# Mutating a minibinder against a DUF4188 protein

The starting design is a 74-residue minibinder that lays its first helix against target helices and pairs its first strand with a target strand. Its target is a DUF4188 domain-containing protein from the Patescibacteria group. All structures and outcomes here are computed, not measured.

Target: MHLRQDRLGQLYSIDRGGRYAIFRETVRNKKTADKPVVLVVGFRLKVLRSSPFFHWLFERLCILTTPFWSGFRGFMIKLWMVNTKTKDYLGIYKWSGKENARIYVENLSKVLHLVSTYGSVWYEIVTSTEFEKYLTRRKQ

Starting design: MNVDDLSDREYLEAMLEVLEDLSGSVDNLEDILDVDVYDLEDGKVYHFYFEDASEAVKAIFDFMIEFLRERLKQ

Predicted complex (target, then binder):
Amino acid sequence: MHLRQDRLGQLYSIDRGGRYAIFRETVRNKKTADKPVVLVVGFRLKVLRSSPFFHWLFERLCILTTPFWSGFRGFMIKLWMVNTKTKDYLGIYKWSGKENARIYVENLSKVLHLVSTYGSVWYEIVTSTEFEKYLTRRKQ
Amino acid sequence: MNVDDLSDREYLEAMLEVLEDLSGSVDNLEDILDVDVYDLEDGKVYHFYFEDASEAVKAIFDFMIEFLRERLKQ
Repeated sequence: MHLRQDRLGQLYSIDRGGRYAIFRETVRNKKTADKPVVLVVGFRLKVLRSSPFFHWLFERLCILTTPFWSGFRGFMIKLWMVNTKTKDYLGIYKWSGKENARIYVENLSKVLHLVSTYGSVWYEIVTSTEFEKYLTRRKQ
Repeated sequence: MNVDDLSDREYLEAMLEVLEDLSGSVDNLEDILDVDVYDLEDGKVYHFYFEDASEAVKAIFDFMIEFLRERLKQ
């Protein structure tokens, strides 16, 4: 079964503004969600570290650190997105359990604040809408 | 915190604090990790499978923390 590759390159309009394209998807295999929530995280890398080379390096380090970040309890899916104009990053996640998502994002935010433009880090945990519906409503 | 206002030493101290906090979060990791990463930029799929990943991750954090502590003694 190969279902996750079919989302790469798709465009979404996000409530905080702008259009984001999916460039990577991380999927936990053989897991079903219990009380799933949607986690949305946005940030902008610092200007001094936002050259094409450092963006490339940052993306490589993100892949290499997958075991830690994707290993948090409750992780199901991460859609890695980039704003087509501003190059701001966005992550949309399916997470099993609101508390599990909160623990993850509080840890991630500490790292993001070290590498991101001041004030650019934000997140939202959405409990009112299921992950696939959240995406369908915003797909262009 | 606005990290642009930090001296080089203060930035290293902030990094150490974050690494110490993340090291404490290793207990939130699942024992078995089985994930695939689908990447458009290089067209590759990365497979990560670990049955006992938590010990290796903890050792890596411990190494990084000790490295920063030693540098901060300078």

Each round mutates the best design so far and is compared with it.

## Round 1

Q: Would Val3 to His, in the binder's opening loop, be preferred for engaging the target?

A: No, neither version is predicted to bind better. Histidine keeps valine's contact with target Leu114 but loses Lys46, a contact that seems dispensable. Val3 stays.

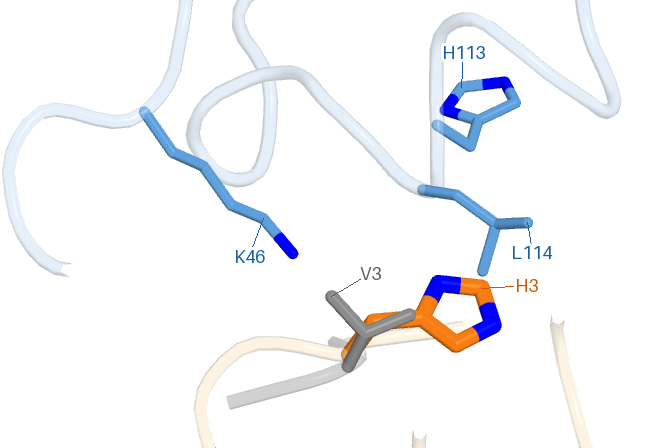
Val3 to His near target Lys46, His113 and Leu114, with the old side chain gray, the new one orange and target residues blue. Each close-up shows one of several predicted models, with close polar atoms joined by dashes; the description keeps to bonds found in a majority of the models.

## Round 2

Q: What would you expect Asp36 to Glu, in the first strand, to do to binding strength?

A: Probably nothing. The longer acid rests against target Asn29 instead of hydrogen-bonding to it, while the backbone pairing with target Val27 survives. Asp36 stays.

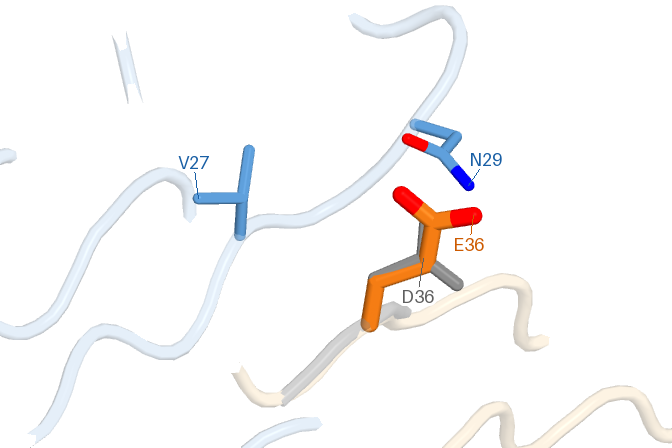
Asp36 to Glu beside target Val27 and Asn29.

## Round 3

Q: If loop residue Glu30 changes to Asp, which way does binding move?

A: Probably nowhere. The shorter acid keeps the salt bridge to target Arg28 and the backbone bond to Gly71, but loses a hydrogen bond to Gly74. Its other salt bridge shifts from target Lys31 to Arg73, so this basic patch seems to accept either acid. Glu30 stays.

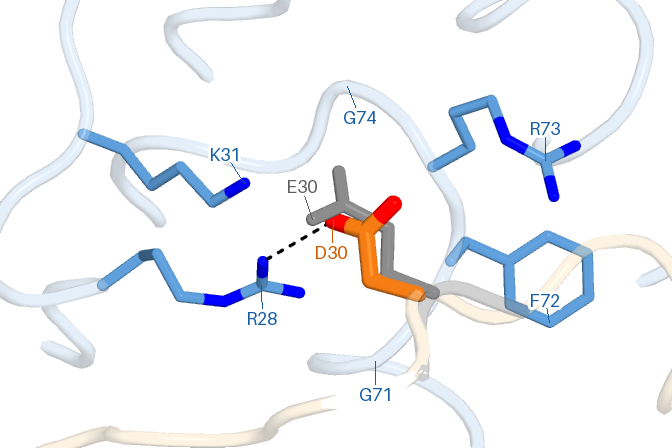
Glu30 to Asp among target Arg28, Lys31, Gly71 and Arg73.

## Round 4

Q: For Ala53 to Phe, in the second helix, what is the direction of any change in binding?

A: Upward: predicted binding improves. Alanine makes no steady contact, whereas the ring reaches target Pro67, Phe68 and Gly71. Covering this nonpolar patch probably explains the gain, despite some contacts lost elsewhere. The mutation is carried forward.

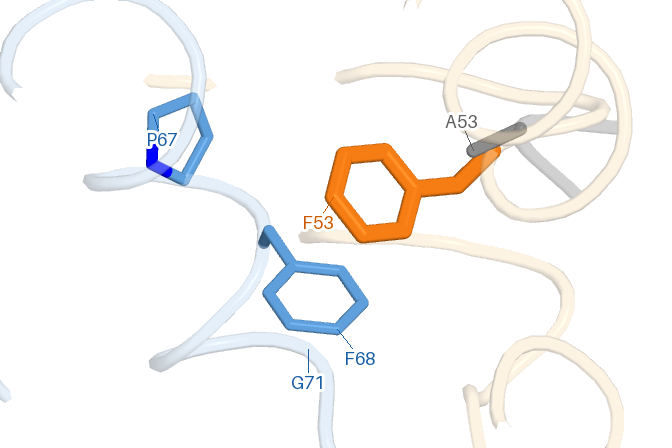
Ala53 to Phe beside target Pro67, Phe68 and Gly71.

## Round 5

Q: Does Met64 to Thr, in the second helix, gain or lose affinity?

A: It loses predicted affinity. Methionine lies against target Leu61, while the shorter, polar threonine has no steady partner. Binder Val35 and Tyr38 also lose contacts, so the cause may not be local. Met64 stays.

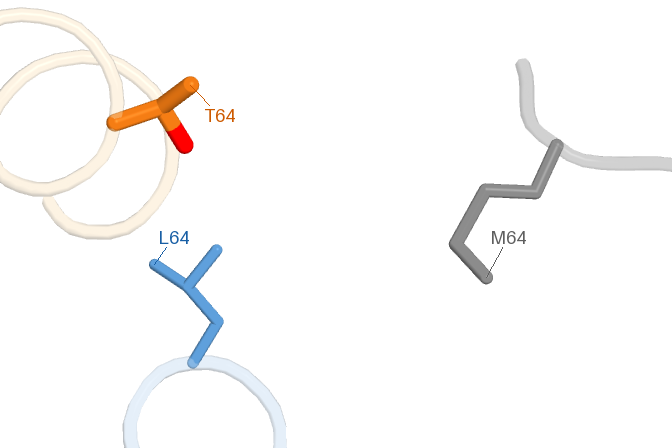
Met64 to Thr near target Leu64, with the old binder laid onto the new pose.

## Round 6

Q: Would Leu33 to Ile, in the first strand, be preferred?

A: No, predicted binding is about equal. Isoleucine trades target Pro67 and Ser70 for Gly71, which binder Phe53 stops touching. Either nonpolar shape apparently serves. Leu33 stays.

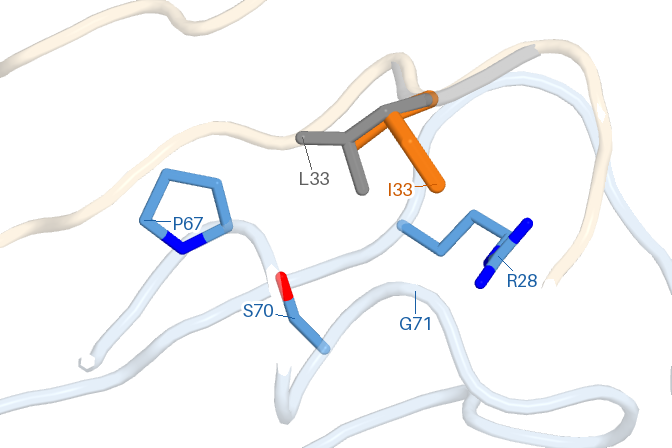
Leu33 to Ile near target Pro67, Ser70 and Gly71.

## Round 7

Q: What should Asp21 to Glu, in the first helix, do to binding strength?

A: Probably nothing. Both acids lie against target Lys110 and form a salt bridge with it, so the extra length seems to add little. Asp21 stays.

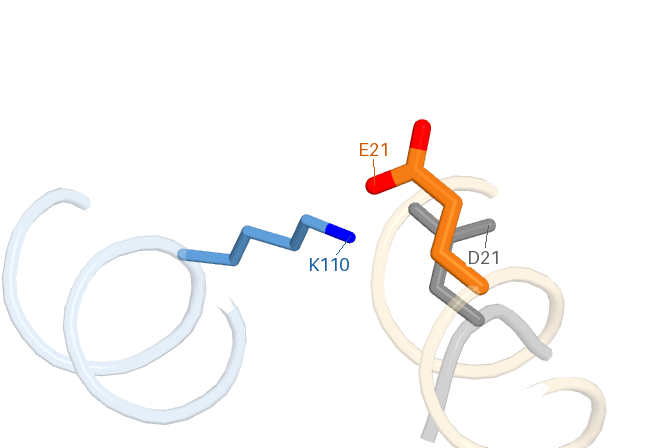
Asp21 to Glu beside target Lys110.

## Round 8

Q: With Leu29 to Phe in a loop and Leu33 to Asn in the first strand, which way does binding move?

A: Downward, most likely. Phe29 keeps leucine's contacts with target Gly71 and Phe72 but misses Phe68. Asn33 gives up target Pro67 and hydrogen-bonds to Arg28 and Ser70. The new polar bonds may not repay the lost nonpolar packing, though neither mutation can be blamed alone. Both leucines stay.

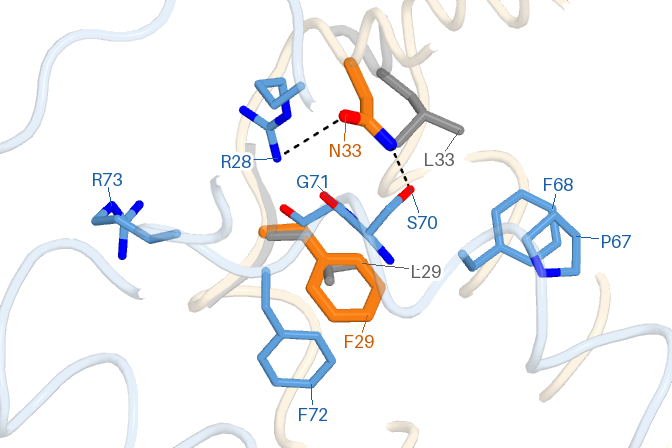
Leu29 to Phe and Leu33 to Asn near target Arg28, Pro67, Phe68, Ser70 and Phe72.

## Round 9

Q: In which direction, if any, does Leu40 to Lys, just past the first strand, shift binding?

A: No change is predicted. Lysine touches target Gly9 instead of Leu8 and retains both packing and backbone bonding with Phe23, perhaps because its long carbon stem substitutes for leucine. Leu40 stays.

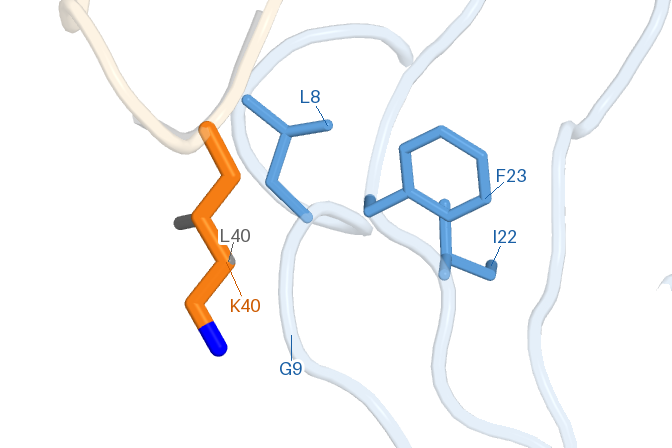
Leu40 to Lys near target Leu8, Gly9 and Phe23.

## Round 10

Q: Do Val3 to Leu in the opening loop and Phe53 to Glu in the second helix together gain or lose affinity?

A: They lose predicted affinity. Binder Leu3 still meets target Leu114 but lacks valine's backbone hydrogen bond to Arg49. Glu53 only grazes target Pro67, Phe68 and Gly71, a patch ill suited to charge. Round 4 makes the missing ring the likelier cause, but this pair cannot prove it. Neither mutation is kept.

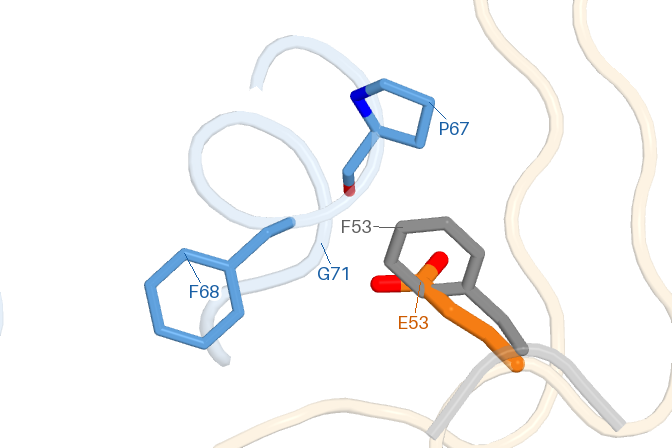
Phe53 to Glu beside target Pro67, Phe68 and Gly71.

## Round 11

Q: Would Leu12 to Ile, in the first helix, be preferred?

A: No, neither is predicted to bind better. Leucine touches target Phe53 and Phe54, while isoleucine makes no steady contact, suggesting that this packing contributes little. Leu12 stays.

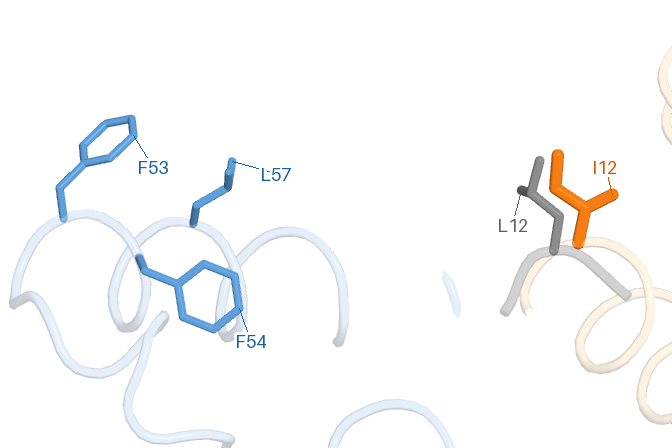
Leu12 to Ile near target Phe53, Phe54 and Leu57.

## Round 12

Q: What would you expect from Met64 to Ser with Arg71 to Leu, both in the second helix?

A: Probably no change in binding. Ser64 loses methionine's contact with target Leu61, and Leu71 loses arginine's with target Phe53. Since the Leu61 contact also disappears in round 5, its loss alone does not explain that setback. Neither mutation is kept.

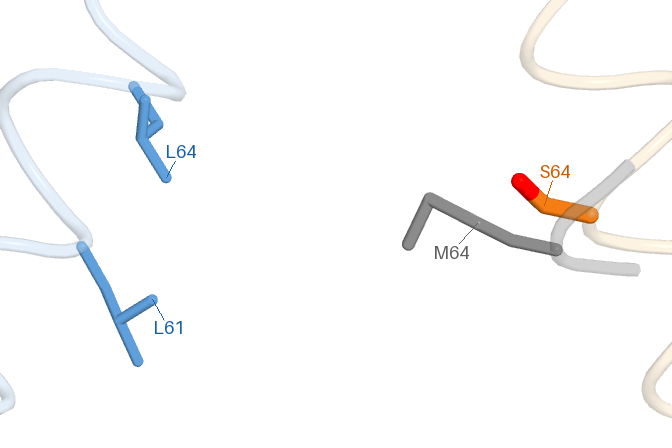
Met64 to Ser near target Leu61 and Leu64.

## Round 13

Q: If Leu12 changes to Thr in the first helix, which way does binding move?

A: It probably stays flat. The smaller, polar threonine retains target Phe53 but not Phe54. Like isoleucine, it points to a tolerant position. Leu12 stays.

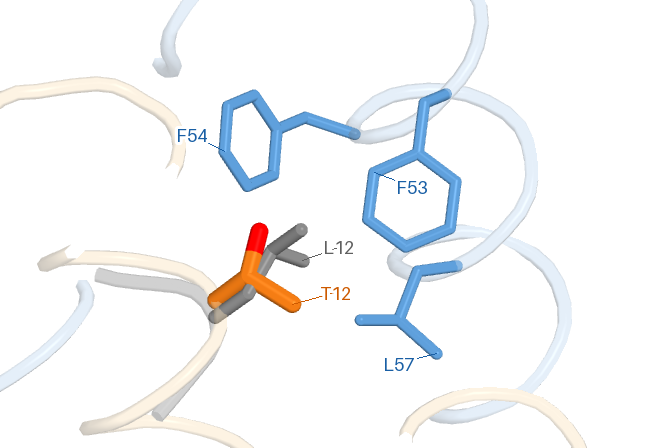
Leu12 to Thr near target Phe53, Phe54 and Leu57.

## Round 14

Q: For Asp36 to Phe in the first strand with Val57 to Ala in the second helix, what is the direction of any change?

A: Upward: predicted binding improves. Phe36 preserves the backbone pairing with target Val27 and replaces the hydrogen bond to Asn29 with packing against Asn29 and Met1. Ala57 only brushes target Phe68, which valine rests on. The added aromatic surface is a plausible cause, but neither mutation is tested alone. Both are carried forward.

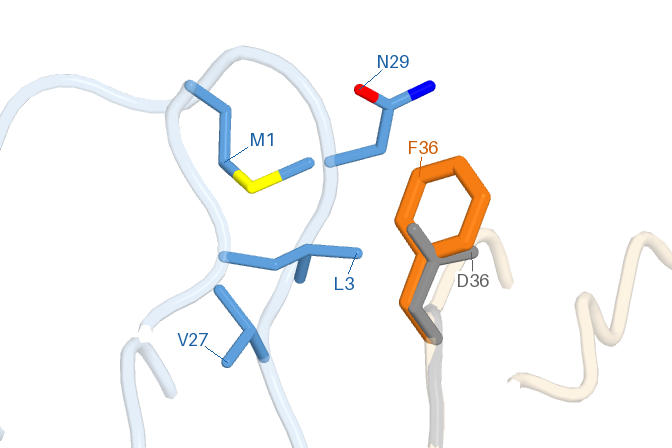
Asp36 to Phe near target Met1, Leu3, Val27 and Asn29.

## Round 15

Q: Do Phe63 to Glu and Phe67 to Gly, both in the second helix, gain or lose affinity?

A: Neither; predicted affinity is about unchanged. Glu63 forms a salt bridge with target Arg60, where phenylalanine has no steady contact. Gly67 nearly abandons the ring's partners, target Phe53 and Trp56. These effects may cancel, or both may be small. Neither mutation is kept.

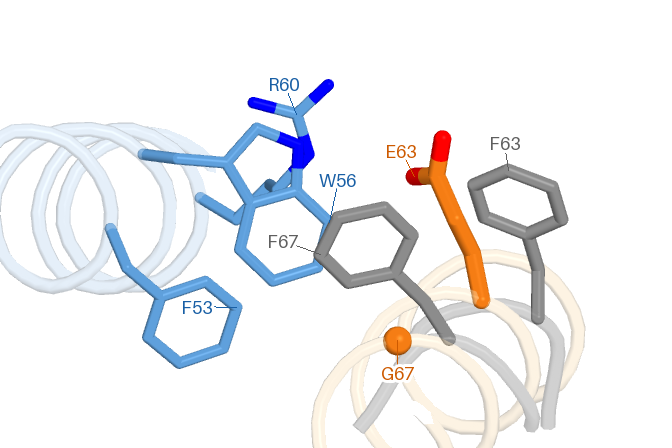
Phe63 to Glu and Phe67 to Gly near target Phe53, Trp56 and Arg60.

## Round 16

Q: Would Leu29 to Gly, in the loop before the first strand, be preferred?

A: No, it is predicted to bind far worse. Leucine nestles against target Phe68, Gly71 and Phe72, whereas the glycine variant cannot be placed reliably on the target. Removing the side chain probably costs a nonpolar anchor and may loosen the loop. Leu29 stays.

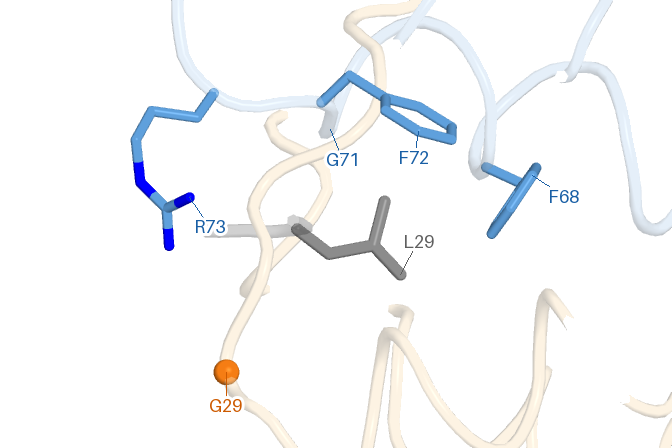
Leu29 to Gly near target Phe68, Gly71, Phe72 and Arg73, with the variant laid onto the earlier design's pose.

## The best design and what the target wants

The best design comes from round 14 and carries Asp36 to Phe, Ala53 to Phe and Val57 to Ala. It is predicted to bind far better than the start, with a confidently modelled interface.

Final design: MNVDDLSDREYLEAMLEVLEDLSGSVDNLEDILDVFVYDLEDGKVYHFYFEDFSEAAKAIFDFMIEFLRERLKQ

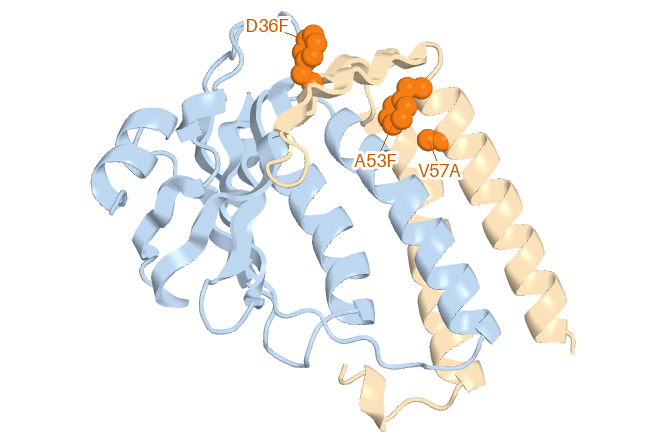
The final complex, with the target pale blue, the binder pale orange and side chains that differ from the start as orange spheres.

The predictions favor nonpolar cover for target Pro67, Phe68, Gly71 and Phe72, supplied by binder Leu29 and Phe53. They also favor binder Phe36 together with Ala57.

The modelled interface retains backbone pairing from binder positions 34, 36, 38 and 40, and nonpolar packing from Tyr11, Val18 and Leu22, although the need for these is untested. Either acid suits binder position 21, facing target Lys110, and position 30, beside target Arg28. Binder positions 3, 12 and 40 tolerate the single substitutions tried.

Above all, the predictions argue against glycine at binder position 29. They also disfavor Thr64 and the combinations Phe29 with Asn33 and Leu3 with Glu53, both of which thin the packing on the target's nonpolar patch around Phe68.